User: The target is the small subunit of bacterial 3-isopropylmalate dehydratase, an enzyme of leucine biosynthesis.

Target sequence: MLPVIKGRAAWIFTEPNFDIDLIVGVSNIKIKDIEILKSVCMKDYDADFAKKVKPGDLLIGGENFGYGHPHYPAFIALRALGISGVIAESFAPGFYRGETSNGFPLVECPDILKHVSRWDAITLDWDQDIIKNESKGISVKCLPIPQKTKEMVKYGGIINYLRANRLSAT

Starting minibinder sequence: MMDLDEIKKLDVVYVYAEEKGGRKLLFVFTIKDGKLYVYVLKVTKDGTKLLSVKEVEEDYDLYDVIMEYLENQ

Predicted structure:
Amino acid sequence: MLPVIKGRAAWIFTEPNFDIDLIVGVSNIKIKDIEILKSVCMKDYDADFAKKVKPGDLLIGGENFGYGHPHYPAFIALRALGISGVIAESFAPGFYRGETSNGFPLVECPDILKHVSRWDAITLDWDQDIIKNESKGISVKCLPIPQKTKEMVKYGGIINYLRANRLSAT
Amino acid sequence: MMDLDEIKKLDVVYVYAEEKGGRKLLFVFTIKDGKLYVYVLKVTKDGTKLLSVKEVEEDYDLYDVIMEYLENQ
């Protein structure tokens, strides 16, 4: 039903107001080739990021993650490398609505930066609203995940949601 | 016009759902022949209705495109 969210903390963004276009770099926001986007993803932060990341890995962020005026290449790059979601202290409202509409998991966890190091193994407990850091043997309570958000993640986005529920909705 | 099954077949790169004042709108961004397009759909109990299709300039951010549409309603 809901996907299993289990992966490593591939990067930890401690700065507030992280601009999502920096995922690919400002000079790369017009790139349309998916293989090039994969190769430049997070390169300004770790030149070998694309080689190190594995499908299922997560990003960890600070306050107001996803600030700014995003372009679509950043979202494509993240999906192409298999990033399964973001856990952040908080999210920019537009980013939260947009990624949720696409079925991409975003989890608010105010204390998250205190409890995760890069490459820690992380599991999301959808039922208890808990982030488990398997590498440190601890659990962190996140903010309650809205049911609407869970529905979007469950269906893989609003288009799938509407297609599956149109006949059964009133 | 175009339904969700047809939309799903497009090269969709991003979707944004907006609900305001009882209206449910769906902004579907697609790529075709290296160009970006936005499809705006009204969501109702009976399905979806295509309201607009426009080519989006690659310098525009996604949120500016959405807000520009909403401001012109």

Where is the site?

Reply: It spans the target's helical stretches around Tyr72, Gly98 and Ile159, plus loops carrying Lys30, Lys32 and His69 to His71. All structures and binding effects here come from computation, not measurement. Each step is compared with the parent sequence, the best design so far. Replaced residues are always the binder's, and the partners they touch are the target's.

User: Say we engineer Tyr14 to Phe and Asp59 to Gly. Tyr14, on the first strand, lies against Phe75, Gly98 and Asn102 and hydrogen-bonds to Glu99. Loop residue Asp59 bonds through its backbone to His71. Gain, loss, or no real change?

Reply: A large predicted loss. Gly59 keeps its backbone bond and Phe14 keeps the packing, but without a hydroxyl it loses the Glu99 bonds. That may be the cost, though neither replacement is isolated.

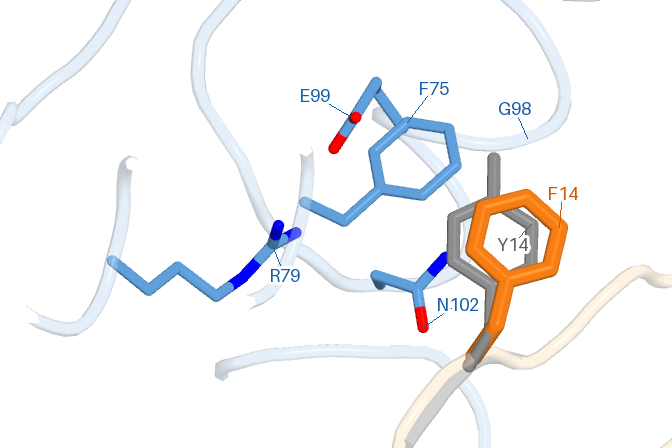
Tyr14 to Phe near Phe75, Gly98, Glu99 and Asn102, with the old side chain gray, the new one orange and target residues blue. These views use one predicted model apiece and draw its polar contacts as dashes; the text goes by what most predictions agree on, which may be fewer bonds.

User: In what direction, if any, would Tyr14 to Phe with Glu19 to Pro move binding? Glu19, on the same strand, has no lasting contact.

Reply: Sharply downward, in the prediction. Phe14 again lacks the Glu99 bonds, and Pro19 only grazes Arg97. Proline may also strain the strand.

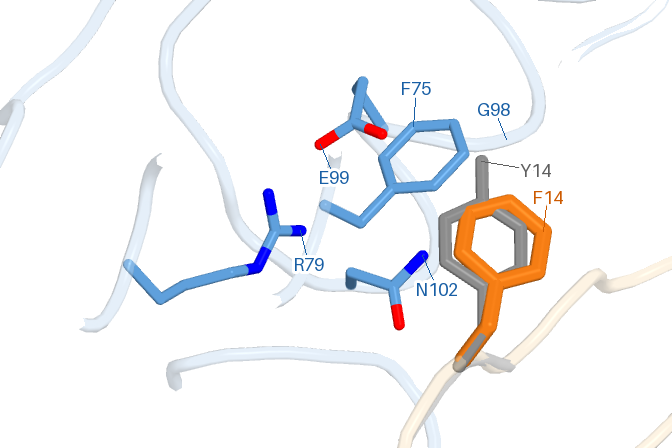
Tyr14 to Phe beside the target's Phe75, Glu99 and Asn102.

User: Would Tyr14 to Phe, Ala17 to Pro and Glu58 to Asp disrupt binding? Ala17's strand backbone bonds to Ser101, while loop residue Glu58 touches Lys30 and forms a salt bridge with Lys32.

Reply: Yes, predicted binding is badly disrupted. The binder shifts to another pose, with Phe14 against Lys148, Met152 and Ile158, Pro17 brushing Arg97 and Asp58 brushing Ile159. The rearrangement obscures each replacement's role.

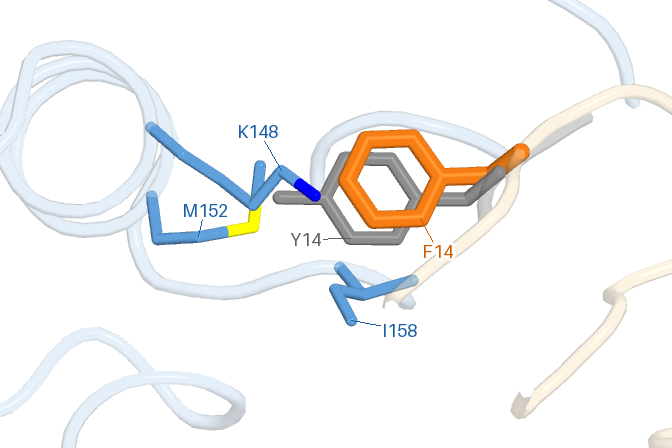
Tyr14 to Phe near Lys148, Met152 and Ile158, with the old binder overlaid on the new pose.

User: Say we make Lys45 to Arg, Asp59 to Glu and Leu62 to Met. Loop residue Lys45 grazes Arg166. Leu62, on the second helix, bonds backbone to backbone with Pro70 and contacts His71, Tyr72 and Phe75. Gain, loss, or neither?

Reply: No real change is predicted. Arg45 stays peripheral, Glu59 loses the His71 bond, and Met62 retains only His71 and Tyr72. New packing elsewhere, including binder Tyr14 against Glu99, may compensate.

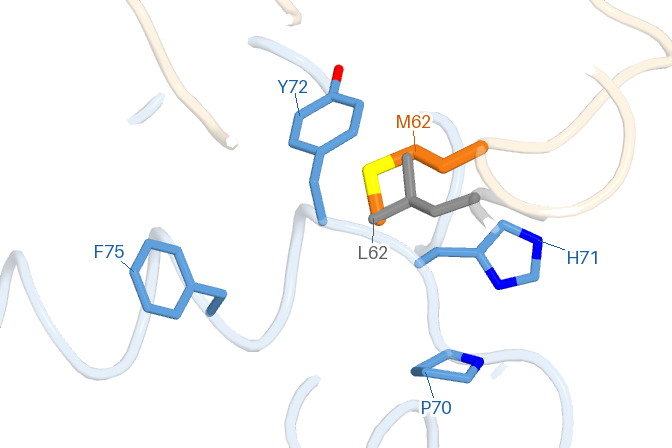
Leu62 to Met beside Pro70, His71, Tyr72 and Phe75.

User: Which way would Tyr14 to Phe with Thr30 to Ser move binding? The binder's Thr30, on the second strand, makes no regular contact.

Reply: Downward, as modelled. Ser30 is equally uninvolved, while Phe14 gives up the Glu99 bonds. With such a mild companion replacement, the missing hydroxyl is the likelier cause.

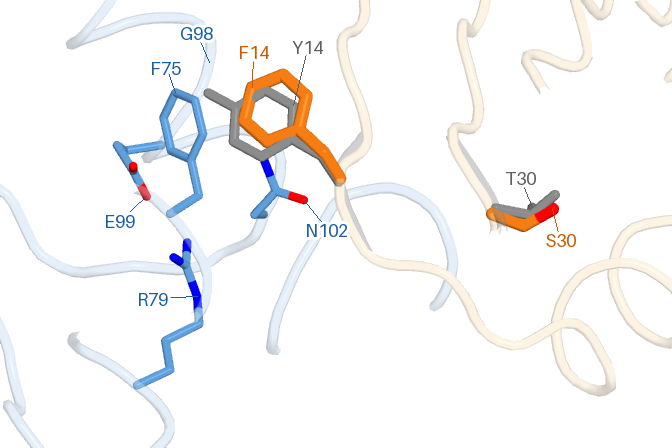
Tyr14 to Phe and Thr30 to Ser, with the target's Phe75, Glu99 and Asn102.

User: Would Leu4 to Phe, Ile31 to Trp and Asp61 to Leu disrupt binding? Leu4, on the first helix, rests on Leu162 and Arg163. Strand residue Ile31 touches Tyr72. Loop residue Asp61 contacts His69 and His71, hydrogen-bonding to His69.

Reply: Yes, binding is expected to weaken. Phe4 keeps the same partners and Trp31 adds Lys32, but Leu61 cannot bond to His69, and binder Val13 leaves Ile76. The added bulk apparently fails to make up for these losses.

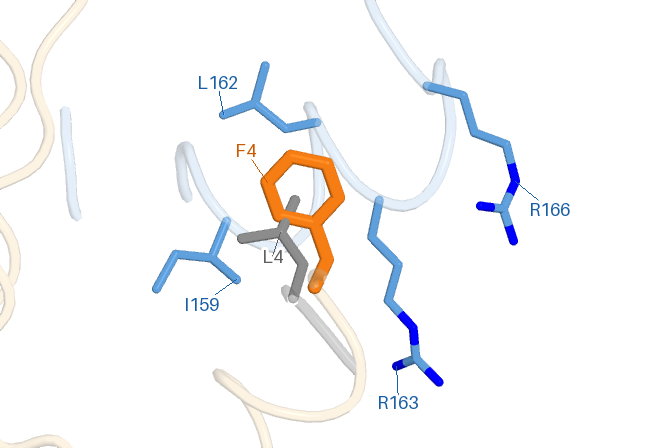
Leu4 to Phe near Ile159, Leu162, Arg163 and Arg166.

User: Say we combine Tyr14 to Phe with Val28 to Tyr. Val28, on the second strand, sits against Ile159. Gain, loss, or no real change?

Reply: A large computed loss. The pose changes, leaving Phe14 on Leu167 and Tyr28 without a stable partner. Tyrosine may be too big for valine's space, although Phe14 could also be responsible.

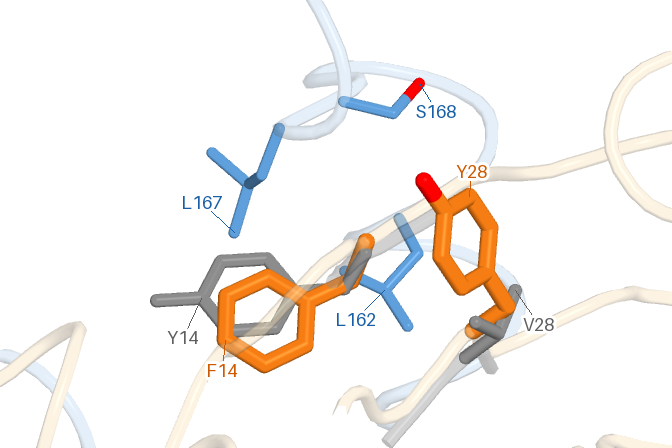
Tyr14 to Phe and Val28 to Tyr, with Leu162, Leu167 and Ser168, the old binder overlaid on the new pose.

User: In what direction would Ala17 to Pro and Asp59 to Gly move binding? The old residues make backbone bonds to Ser101 and His71, respectively.

Reply: Predicted binding stays about where it is. Pro17 trades its bond for packing against Arg97 and Ser101, and Gly59 still bonds to His71. Both are tolerated together, casting further suspicion on Phe14 in the earlier steps.

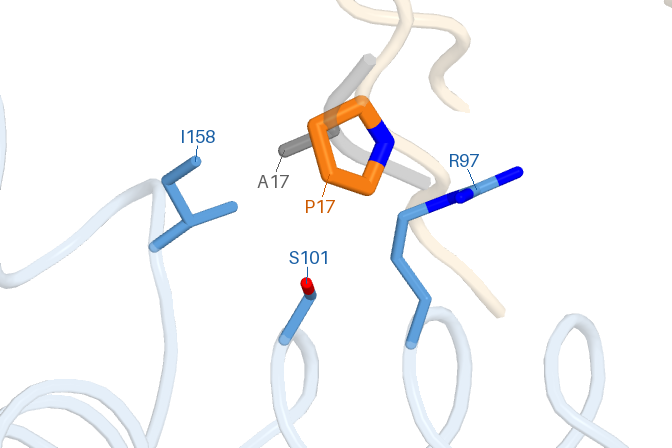
Ala17 to Pro beside Arg97, Ser101 and Ile158.

User: Would Lys8 to Ala and Thr48 to Val disrupt binding? Lys8, on the first helix, bonds to Asn160 and leans on Arg163. Strand residue Thr48 has no steady partner.

Reply: No, modelled binding looks undisturbed. Ala8 keeps Arg163 but loses Asn160, Val48 stays uninvolved, and binder Asp5 gains a salt bridge to Arg166. The lysine's bond seems dispensable, and the starting sequence remains the parent.

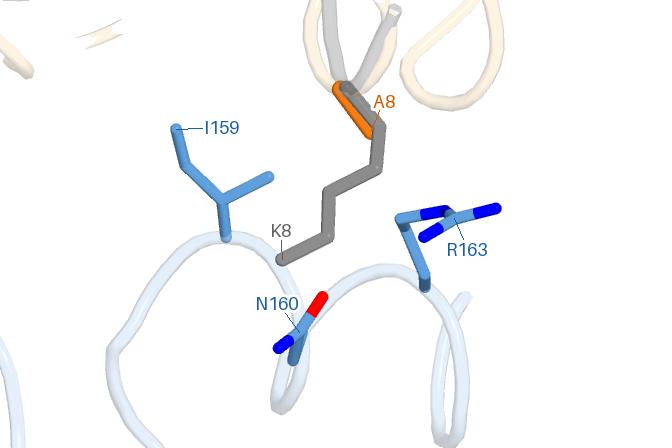
Lys8 to Ala near Ile159, Asn160 and Arg163.

User: Say we introduce Leu4 to Phe, Glu18 to Asp and Val43 to Ala. Leu4 and strand residue Val43 both contact Leu162, and Glu18, on the first strand, skims Arg97. Gain, loss, or neither?

Reply: A predicted loss. Phe4 and Asp18 keep their predecessors' contacts, but Ala43 hardly reaches Leu162, and binder Tyr14 loses its bond to the Glu99 side chain. Thinner hydrophobic cover over Leu162 may contribute.

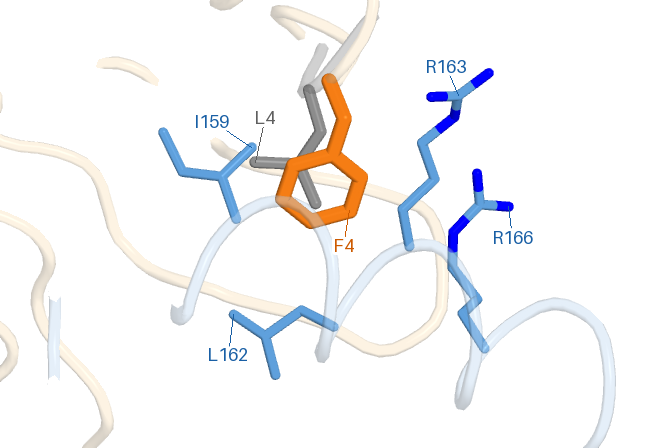
Leu4 to Phe alongside Leu162, Arg163 and Arg166.

User: Where would Leu4 to Trp, Val15 to Thr and Glu19 to Leu take binding? Leu4 rests on Leu162 and Arg163, and Glu19 is free. Val15, on the first strand, contacts Ile158 and Ile159, and its backbone bonds to Asn102.

Reply: Far downward, by the prediction. In an altered pose, Trp4 loses contact, Thr15 bonds to Ser101 and Leu19 brushes His69. A bulky ring and a polar hydroxyl may both fit this hydrophobic patch poorly.

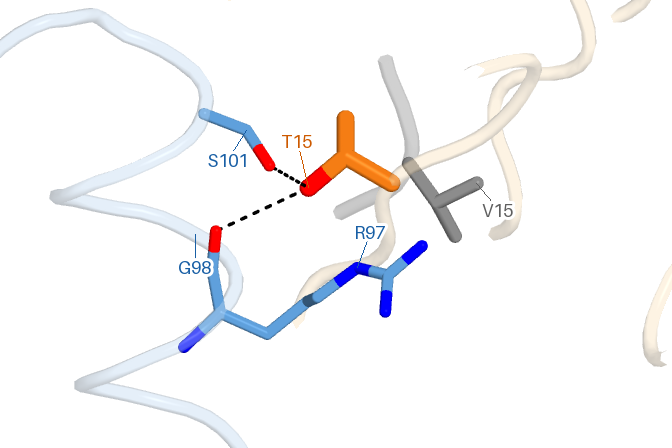
Val15 to Thr near Arg97, Gly98 and Ser101, with the old binder overlaid on the new pose.

User: Would Val12 to Ile, Ile31 to Leu and Met67 to Asn disrupt binding? Ile31 touches Tyr72. Neither Val12, in a loop, nor Met67, on the second helix, has a regular partner.

Reply: No, they enhance predicted binding, and this becomes the parent sequence. Ile12 just reaches Ile159, Leu31 stays on Tyr72, and Asn67 makes no lasting contact. The contacts don't explain the gain. Binder Tyr14 even loses its Glu99 bonds, so those bonds cannot be the whole story behind tyrosine's apparent advantage.

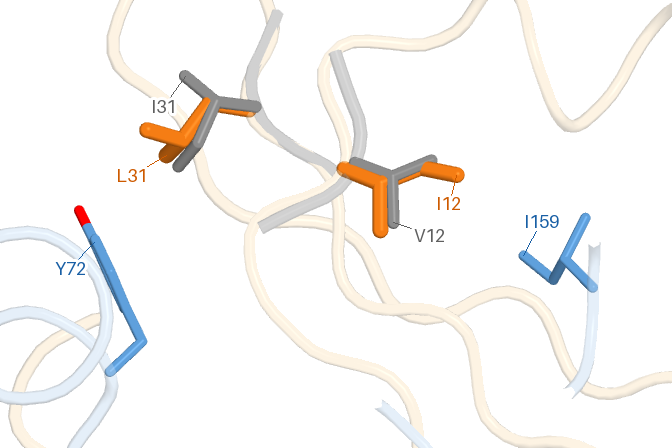
Ile31 to Leu and Val12 to Ile, with Tyr72 and Ile159.

User: Say we add Ile12 to Met, Val13 to Met and Val15 to Gln. Ile12 grazes Ile159, strand residue Val13 contacts Tyr72 and Ile76, and Val15 holds Asn102, Ile158 and Ile159. Gain, loss, or no real change?

Reply: A large predicted loss. Met12 settles on Ile159, Met13 keeps its partners, and Gln15 even adds a bond to Ile159's backbone, but binder Leu31 leaves Tyr72. Burying a polar amide may be costly, as may losing β-branched residues that favor a strand.

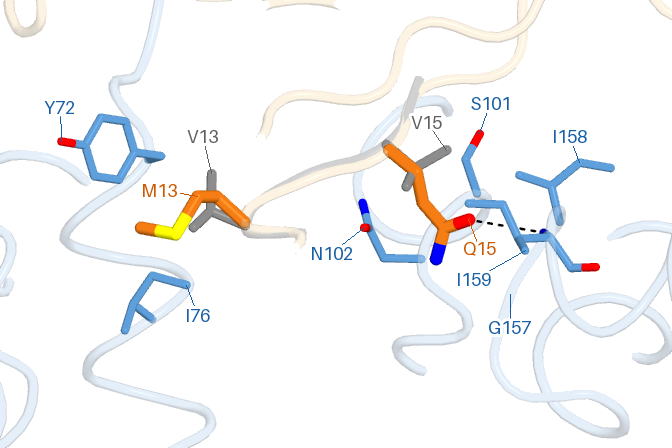
Val15 to Gln and Val13 to Met among Tyr72, Ile76, Asn102, Ile158 and Ile159.

User: In what direction would Glu18 to Gln, Glu58 to Leu and Leu62 to Phe move binding? In this parent, Glu18 and Glu58 form salt bridges with Arg97 and Lys32, and Leu62 nestles against Pro70, His71, Tyr72 and Phe75.

Reply: Steeply downward, as computed. Gln18 loses contact and Leu58 turns to Tyr72. Phe62 keeps the backbone bond to Pro70 but packs against only His71 and Tyr72. Removing the charge pairs plausibly adds to a poorer fit.

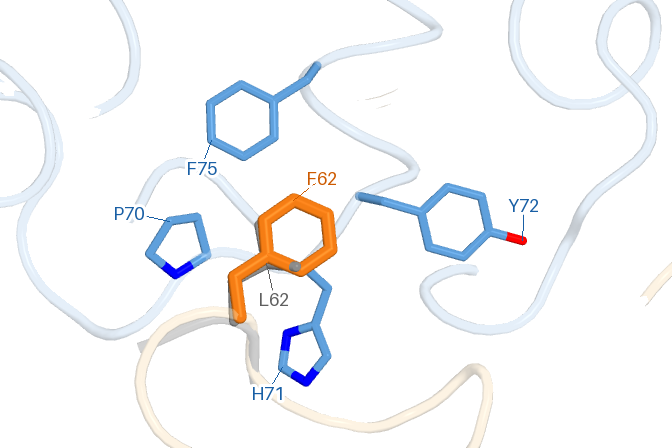
Leu62 to Phe beside Pro70, His71, Tyr72 and Phe75.

User: Would Lys8 to Ala with Ala17 to Pro disrupt binding? Lys8 still meets Asn160 and Arg163, and Ala17 bonds to Ser101.

Reply: No, predicted binding improves, and both join the parent sequence. Ala8 keeps only Arg163. Pro17 lies against Arg97 and Ser101 and accepts a backbone hydrogen bond from Arg97, while binder Tyr14 regains its bond to Glu99's backbone. Proline may help seat the strand, but each replacement appeared earlier in a neutral combination, so the benefit may depend on context.

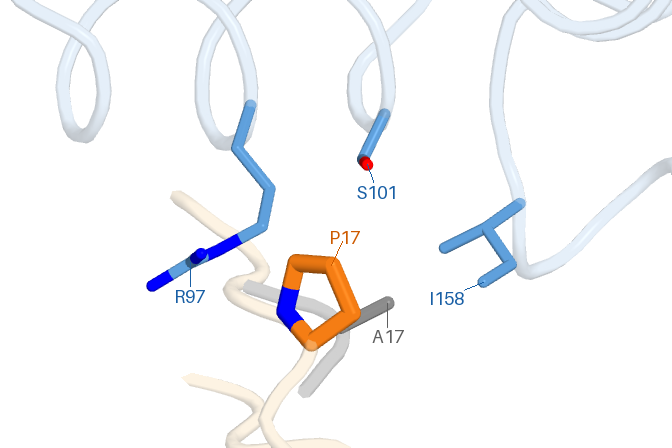
Ala17 to Pro with Arg97, Ser101 and Ile158.

User: Say we make Val15 to Leu, Lys45 to Glu and Glu58 to Phe. Val15 contacts Asn102, Ile158 and Ile159, Lys45 now has no steady partner, and Glu58 pairs with Lys32. Gain, loss, or neither?

Reply: A modelled loss. Leu15 keeps Asn102 and Ile158 but misses Ile159, Glu45 stays free, and Phe58 touches Lys32 without a salt bridge. Binder Val13 and Leu31 also leave Tyr72. Valine's shape and glutamate's charge may both matter.

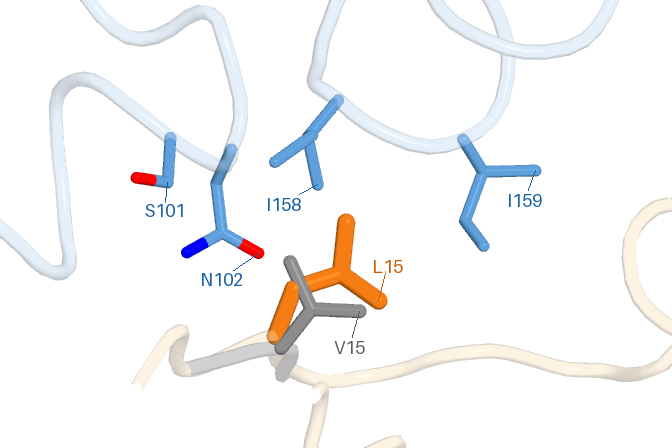
Val15 to Leu near Ser101, Asn102, Ile158 and Ile159.

User: Which way would Tyr14 to His, Lys45 to Trp and Asp46 to Trp move binding? Tyr14 contacts Phe75, Gly98, Glu99 and Asn102 and bonds to Glu99's backbone. The two loop residues are free.

Reply: Downward, in the prediction. His14 keeps the packing but bonds to Asn102 instead, perhaps being too short to match tyrosine's reach. Trp45 finds no partner and Trp46 only skims Thr170.

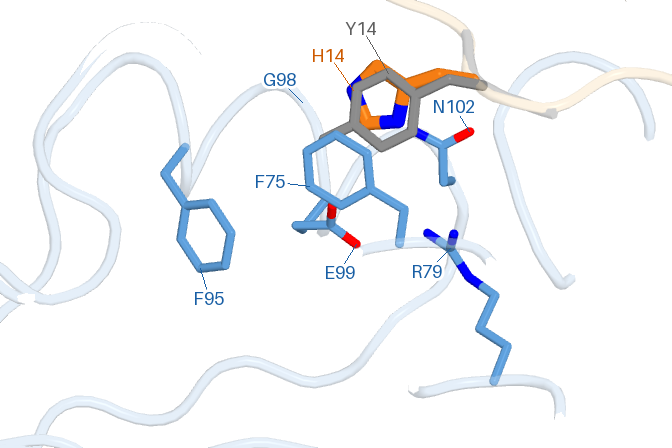
Tyr14 to His among Phe75, Gly98, Glu99 and Asn102.

User: Would Tyr14 to Phe, Glu58 to Asp and Asp59 to Gly disrupt binding? Tyr14 sits as before, Glu58 pairs with Lys32, and Asp59 now pairs with Lys30 besides bonding to His71.

Reply: Yes, binding is expected to fall. Asp58 keeps its salt bridge, but Gly59 loses the one to Lys30. Phe14 retains only Phe75 and Gly98, and binder Val15 loses Asn102 and Ile158, suggesting a loosened strand.

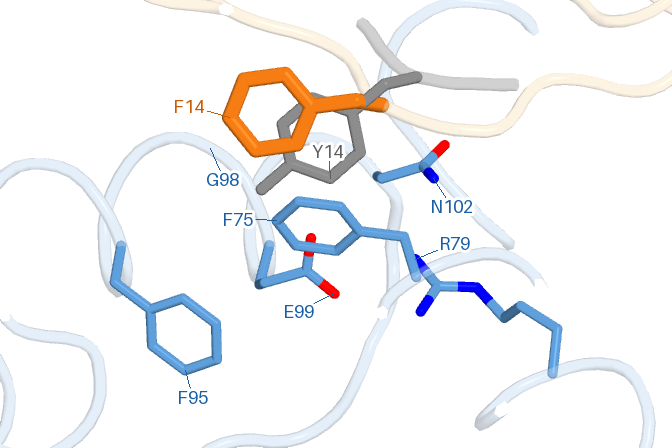
Tyr14 to Phe with Phe75, Gly98, Glu99 and Asn102.

User: Which design is best overall, and what does this target want?

Reply: The best carries Lys8 to Ala, Val12 to Ile, Ala17 to Pro, Ile31 to Leu and Met67 to Asn. It is predicted to bind far better than the start, with a confidently modelled interface.

Its sequence is: MMDLDEIAKLDIVYVYPEEKGGRKLLFVFTLKDGKLYVYVLKVTKDGTKLLSVKEVEEDYDLYDVINEYLENQ

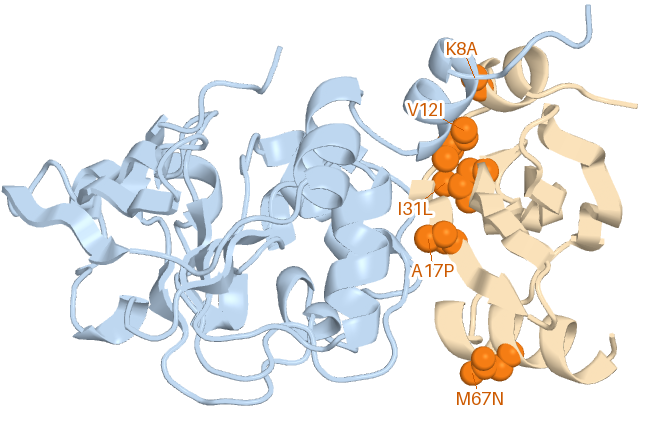
The whole final complex, with the target pale blue, the binder pale orange and side chains that differ from the start as orange spheres.

The predictions favor a well-seated first strand: Val13 against the target's Tyr72 and Ile76, Tyr14 between Phe75 and Glu99, compact Val15 on Ile158 and Ile159, and Tyr16 and Pro17 against Arg97. They favor aliphatic side chains around it, with binder Leu4 and Val43 on Leu162, and Leu31 and Leu62 on Tyr72. At the rim, the binder's acids meet basic target residues: Asp5 with Arg163 and Arg166, Glu18 with Arg97, Glu58 with Lys32, and Asp59 with Lys30. Binder Asp61 also hydrogen-bonds to His69.

Because replacements come in groups, individual effects remain inferences. Still, the predictions favor keeping Tyr14 and Val15, and avoiding large aromatics at binder positions 4, 28, 31 and 62, a smaller residue at 43, and neutral replacements for Glu18, Glu58 and Asp61.